A valine on an exposed strand of the Colossusvirus tail protein lay at the centre of the site, where all three complementarity-determining regions (CDRs) of a designed nanobody converged. The structures and binding effects described here were computed, and experiments would be needed to confirm them.

Target sequence: MPHSLDAIANRVRMADPNLLHLSLEADLLHTLLLQSEWPPEWHHVTRFNPLDRLESAISLIERFFPGWDFGVQYRFDDKTDEKYASAVLSTPNGSTVYSEEVRGGCIAMPKATCLVLLRGLKDQLSHAA

Starting nanobody: QVQLVESGGGLVQAGGSLRLSCAASGRSFFVYIMGWFRQAPGKERESVAAIGPAGKNTHYADSVKGRFTISRDNSKNTVYLQMNSLKPEDTAVYYCAAARGGRLLDLESYDYWGQGTQVTVSS

Predicted complex (target, then binder):
Amino acid sequence: MPHSLDAIANRVRMADPNLLHLSLEADLLHTLLLQSEWPPEWHHVTRFNPLDRLESAISLIERFFPGWDFGVQYRFDDKTDEKYASAVLSTPNGSTVYSEEVRGGCIAMPKATCLVLLRGLKDQLSHAA
Amino acid sequence: QVQLVESGGGLVQAGGSLRLSCAASGRSFFVYIMGWFRQAPGKERESVAAIGPAGKNTHYADSVKGRFTISRDNSKNTVYLQMNSLKPEDTAVYYCAAARGGRLLDLESYDYWGQGTQVTVSS
């Protein structure tokens, strides 16, 4: 039941930012296990929910992109009259940068963080091949 | 999806200056990395300059450092290339490019491309 990074990213992008997505959380984490071996200490974390807890999402960033700069922001766009979350992941000198944006909502910031993680992982694996 | 249109190319004397503009259409301009690339006749396309989404993170090819400046105005969905102290070897078609991420000076990172604008530097 492994999912490709593209498939899981599409599901995350389409997820309603105001709802809980427990099965998607499980599928996301199972997809990430195929990309890397999970530390044993994470098997005991009962509240590791990267799609609805920003600290969980940031922990994934630190796990997969140690030493990279990361930022997430919640902003108003006066052209659309809506709020958005955006996440940026970059090397410290800015020579490689990934960016994602999602519509605002309760889980918008962790959702943007997971999406930028998935974009970064897809790109890094493509270049490693 | 983003569409890119370059403008500002033309003929200029060596030592002169020229400013290129690239207007972007489509959604979410500010999430894109933006780059300028160029292709001279008989040569492969090469990177010139690139800029990150916030506009603080700029990178330049060695051949243009100190002479060219990339900037962006996210309120106008536009990226600029200010070219000073132009040399005949700067003659090329200049292309604007965009991507949601990758290595800024690597043309393979870029998904969207403009049609190009000709810059000719006479001696």

Numbered sequentially along each chain, the binder's Ile33, Pro53 and Leu104 surrounded that valine, target Val97, while CDR3 paired backbone to backbone with target Ser95, Val97 and Ser99. Each candidate was compared with the baseline, the best design up to that point.

The first candidate carried N57R in CDR2, where the asparagine had rested against target Gly94. The swap was predicted to harm binding. The complex could not be modelled reliably, perhaps because arginine was too long to sit so near the target's loop.

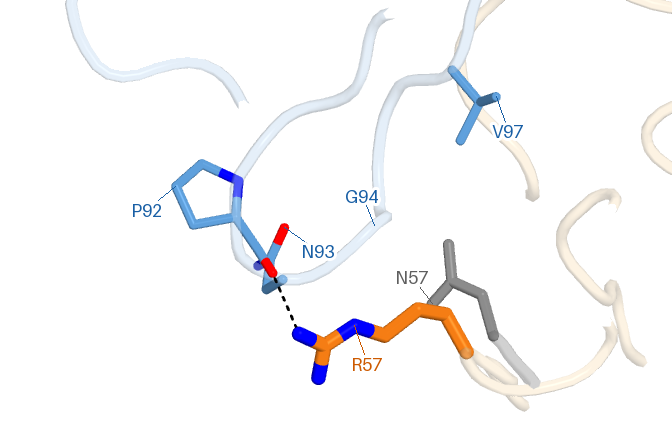
N57R, with the old side chain in gray, the new in orange, and target Pro92, Asn93, Gly94 and Val97 in blue. Here and below, any dashes link polar atoms that lie close in one sampled model; some don't hold up in repeat predictions, and the text doesn't count them.

F30M replaced a CDR1 ring that touched target Arg75 and Ser86. This candidate was computed to bind about as well as the baseline, which was retained. Methionine kept only the Arg75 contact, suggesting that the contact with Ser86 contributed little.

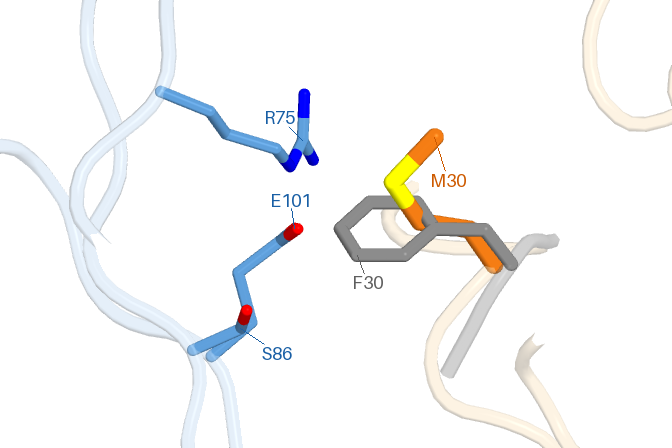
F30M beside target Arg75, Ser86 and Glu101.

S28D and F30E came together, altering a serine hydrogen-bonded to target Glu101 and the same phenylalanine. The predicted outlook for binding was negative, and no dependable pose emerged. Two new carboxylates near Glu101 may have been repelled, although neither swap could be blamed alone.

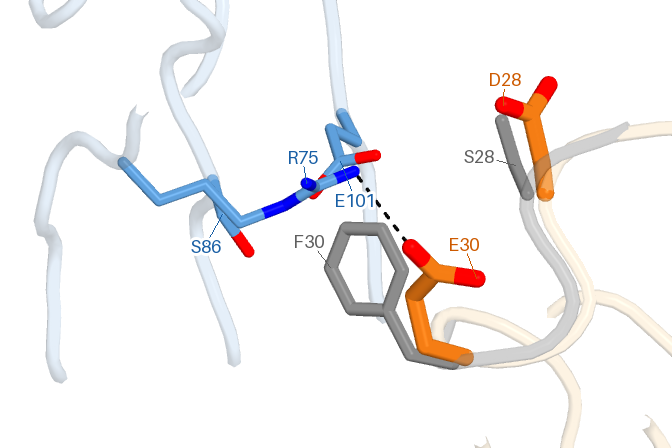
S28D and F30E near target Arg75, Ser86 and Glu101.

G52T added a side chain to a CDR2 glycine that had no lasting contact with the target. The modelled grip improved, and this candidate became the baseline. Thr52 met target Gly94 and Val97, while binder Asn57 and His59 gained contacts with target Asn93, including a hydrogen bond from Asn57 to its backbone. The small branched residue probably filled a gap and settled CDR2 against the loop.

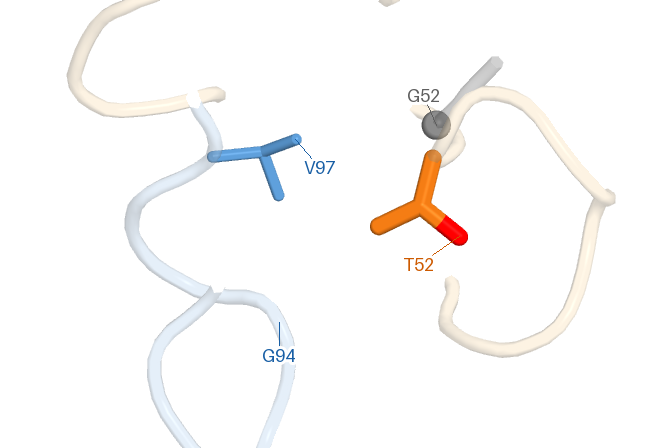
G52T with target Gly94 and Val97.

The next candidate combined S28Y, at the serine bonded to target Glu101, with I33P, at the isoleucine against target Val97. For predicted binding, the pair was inconsequential and was not kept. Tyr28 lay against target Tyr84 and Glu101, and Pro33 still reached Val97, but the hydrogen bond disappeared and binder Val31, Thr52 and His59 lost contacts. Gains and losses may have cancelled.

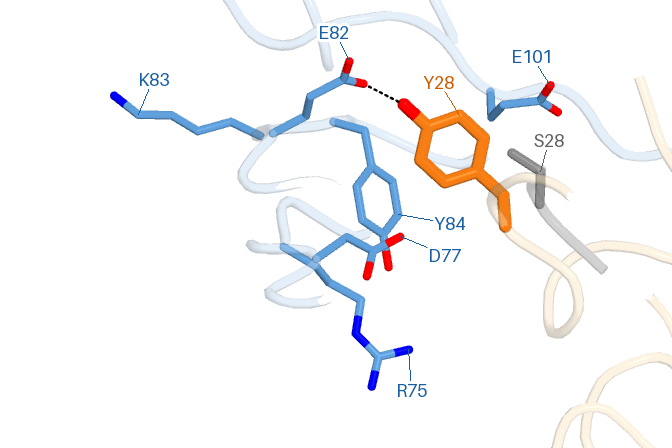
S28Y among target Arg75, Asp77, Tyr84 and Glu101.

S28L exchanged that hydrogen-bonding serine alone, giving a weaker predicted binder than the baseline. Leucine touched target Tyr84 and Glu101, and binder Arg100 gained a salt bridge to Glu101. Hydrocarbon was plausibly a poor substitute for a hydroxyl beside a carboxylate, though the preceding pair had lost the same bond without a net penalty.

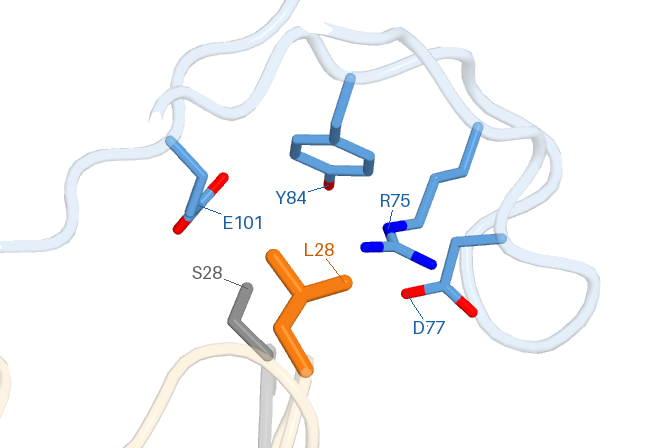
S28L near target Arg75, Asp77, Tyr84 and Glu101.

L104S shortened a CDR3 leucine that covered target Thr96 and Val97 and bonded through its backbone to Ser95. The computed outlook was unfavorable. Serine kept that bond and added another to the backbone of target Gly94, but the leucine's packing was gone, and binder Thr52 lost touch with Val97. The new polar contact apparently did not repay the loss of nonpolar cover.

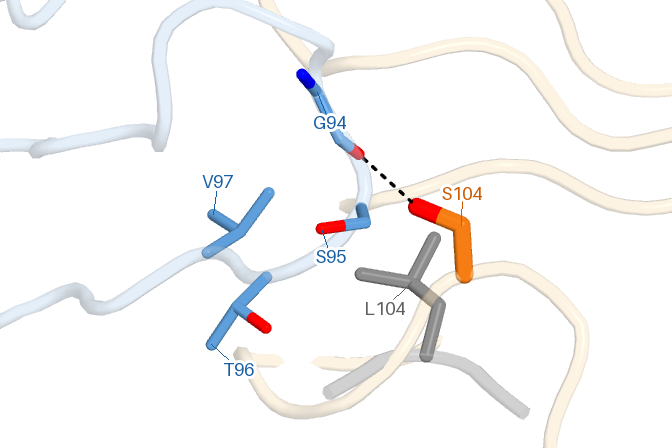
L104S alongside target Gly94, Ser95, Thr96 and Val97.

V31L lengthened a CDR1 valine that touched target Glu101 and bonded through its backbone to target Ser99. With this swap the nanobody was predicted to hold the target better, and it was carried forward. Leucine preserved both interactions and also leaned on target Ser86 and Ser99, while binder Arg100 gained a backbone hydrogen bond to Ser99. The extra reach probably gave a closer fit to the face of the sheet.

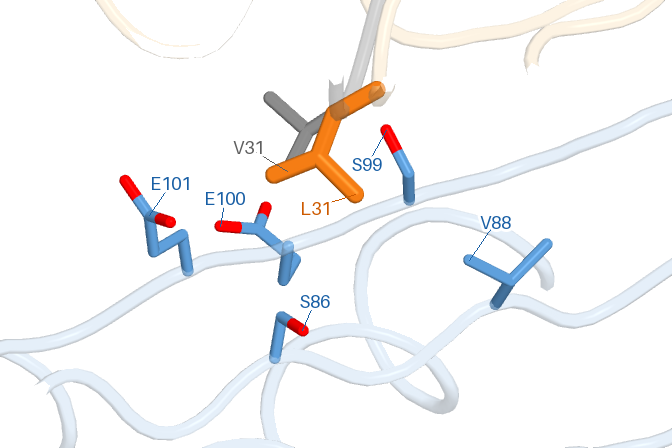
V31L with target Ser86, Val88, Ser99 and Glu101.

R27G removed a CDR1 arginine that lay against target Tyr84 and formed a salt bridge with Glu101, albeit near the like charge of target Arg75. The computed effect on binding was harmful. Glycine made no persistent contact, so the arginine's attractions had presumably outweighed the repulsion. The loop may also have become more flexible.

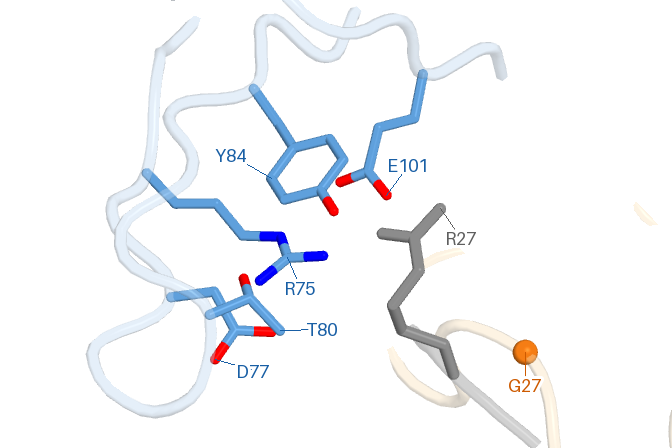
R27G near target Arg75, Asp77, Tyr84 and Glu101.

F30Y and G101S changed the ring against target Arg75 and a CDR3 glycine that only grazed target Val97 and Tyr98. The result was a stronger predicted binder, and both swaps entered the baseline. Tyr30 stayed on Arg75, while Ser101 met target Tyr98 and hydrogen-bonded to the backbone of target Ser99. Binder Lys56 gained a salt bridge to target Asp69, although some contacts elsewhere lapsed. The serine's new bond offered a plausible explanation, but the contributions of the two swaps were not separated.

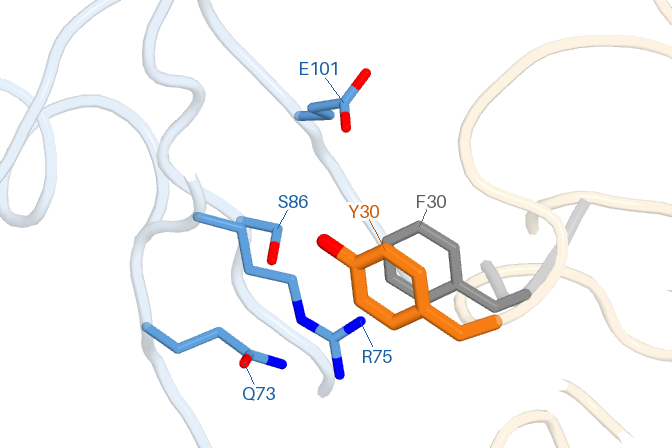
F30Y beside target Gln73, Arg75, Ser86 and Glu101.

Y30K put lysine in place of the tyrosine resting on target Arg75. Its modelled prospects were poorer. Lys30 found no stable partner, and binder Arg27 lost a salt bridge to target Asp77, although binder Ser28 gained a hydrogen bond to Arg75. A positive charge was probably unwelcome beside that arginine.

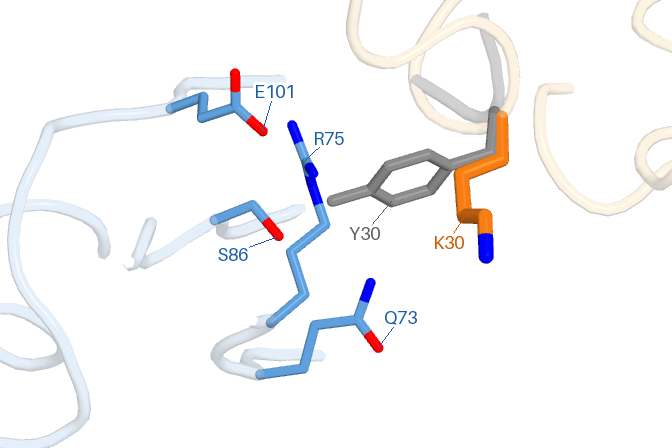
Y30K with target Gln73, Arg75, Ser86 and Glu101.

T52W was paired with R103K. The threonine had touched target Gly94, while the CDR3 arginine had lain along target Thr96 and His127, hydrogen-bonding to the histidine and forming a salt bridge with target Asp123. The predicted grip was far worse, and the binder could not be placed with confidence. Tryptophan may have overfilled the space that suited threonine, and lysine may have failed to reproduce arginine's network, but their shares were unresolved.

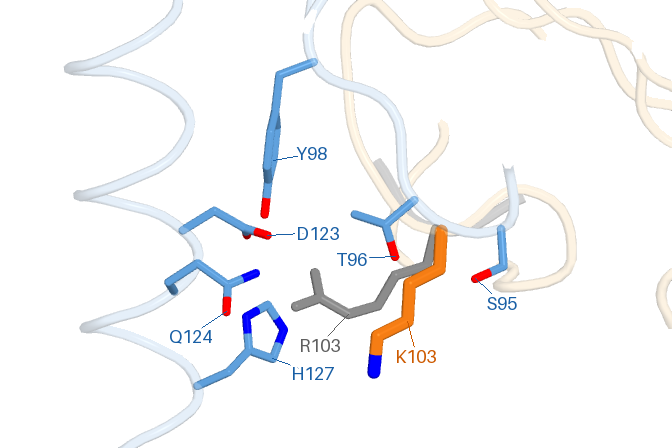
R103K among target Thr96, Tyr98, Asp123 and His127.

Y30L substituted a branched aliphatic residue for the ring on target Arg75. This was computed to be detrimental to binding. Leucine still touched Arg75, so the contacts alone did not explain the result. A flat ring, or the pliable methionine tolerated earlier, may have followed the arginine's surface more closely.

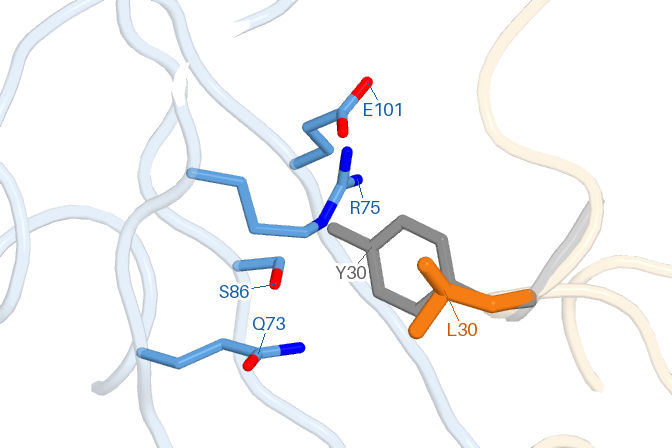
Y30L near target Gln73, Arg75, Ser86 and Glu101.

R103L replaced the arginine that engaged target Thr96, Asp123 and His127. The candidate was expected to bind more weakly than the baseline. Leucine merely brushed target Ser95 and Thr96, and the links to the helix bearing Asp123 and His127 were gone. It likely lacked both the reach and the charge to maintain them.

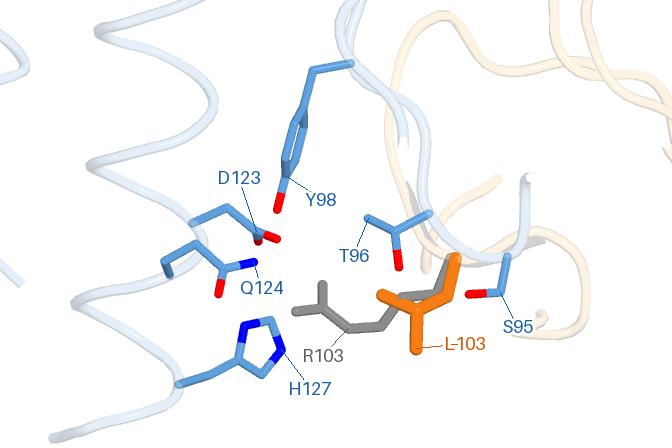
R103L with target Ser95, Thr96, Asp123 and His127.

G102N gave a side chain to the CDR3 glycine whose backbone paired with target Val97. The predicted outlook was strongly negative, with no trustworthy arrangement of the complex. Such close strand pairing may have depended on glycine's small size or its unusual freedom of backbone angles.

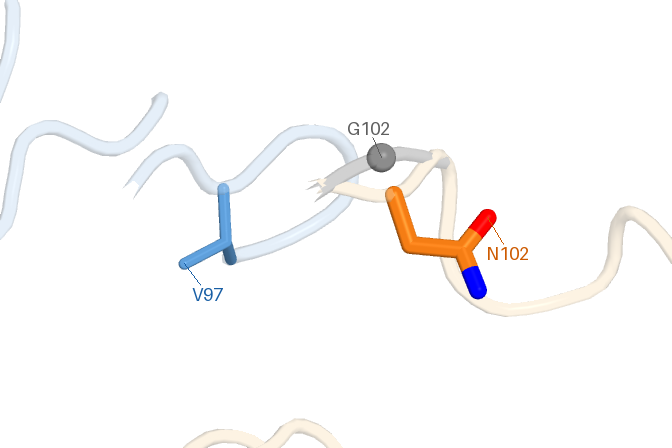
G102N beside target Val97.

L31R and G102P altered the leucine against target Ser86 and Glu101 together with that same glycine. The modelled hold on the target was much poorer, and the pose was again uncertain. Proline has no amide hydrogen to donate and restricts the backbone, so it could have disrupted the pairing, while arginine could have crowded the sheet. Neither effect was isolated.

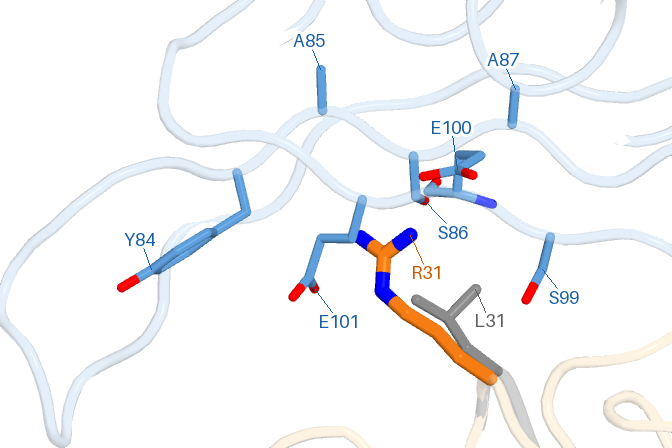
L31R, laid onto the earlier design's pose, near target Tyr84, Ser86, Ser99 and Glu101.

S101W enlarged the serine that touched target Tyr98 and bonded to the backbone of target Ser99. The swap was predicted to impair binding. Tryptophan spread over target Tyr98, Arg119 and Asp123 but gave up the hydrogen bond. A small, well-placed hydroxyl seemed to be worth more here than broader contact.

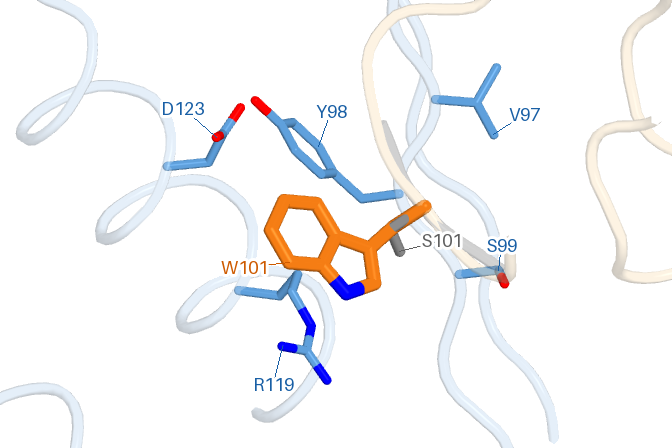
S101W among target Tyr98, Ser99, Arg119 and Asp123.

The best design overall carried F30Y, V31L, G52T and G101S. It was predicted to bind far better than the starting nanobody, and its interface was modelled with confidence.

Final nanobody: QVQLVESGGGLVQAGGSLRLSCAASGRSFYLYIMGWFRQAPGKERESVAAITPAGKNTHYADSVKGRFTISRDNSKNTVYLQMNSLKPEDTAVYYCAAARSGRLLDLESYDYWGQGTQVTVSS

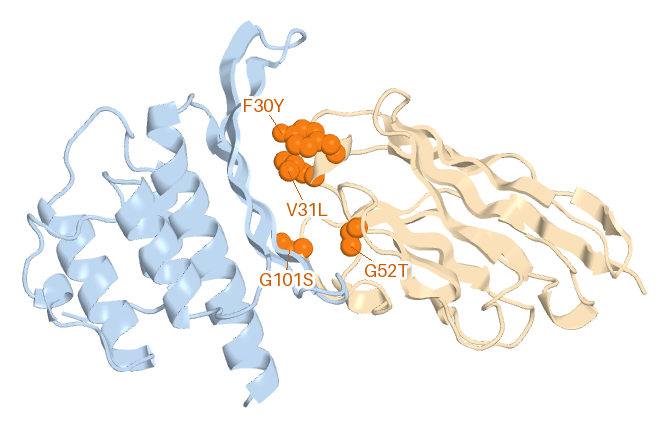
The whole final complex, with the target in pale blue, the binder in pale orange and the side chains that differ from the start as orange spheres.

The predictions favored a binder whose CDR3 ran closely along the target backbone from Ser95 to Ser99. That called for a small hydrogen-bonding residue at binder position 101, glycine at 102, arginine at 103 to reach target Asp123 and His127, and leucine at 104 to cover target Val97. In CDR2, they favored a compact threonine at 52, with Asn57 and His59 against the target's Asn93 and Gly94. In CDR1, they favored Arg27 and Ser28 as polar partners for target Glu101, an aromatic ring or possibly methionine at 30 against target Arg75, and leucine at 31 on the sheet. They weighed against lysine or leucine at 30, paired acids at 28 and 30, removal of the long side chains at 27, 103 and 104, and added bulk at 57, 101, 102 and perhaps 52.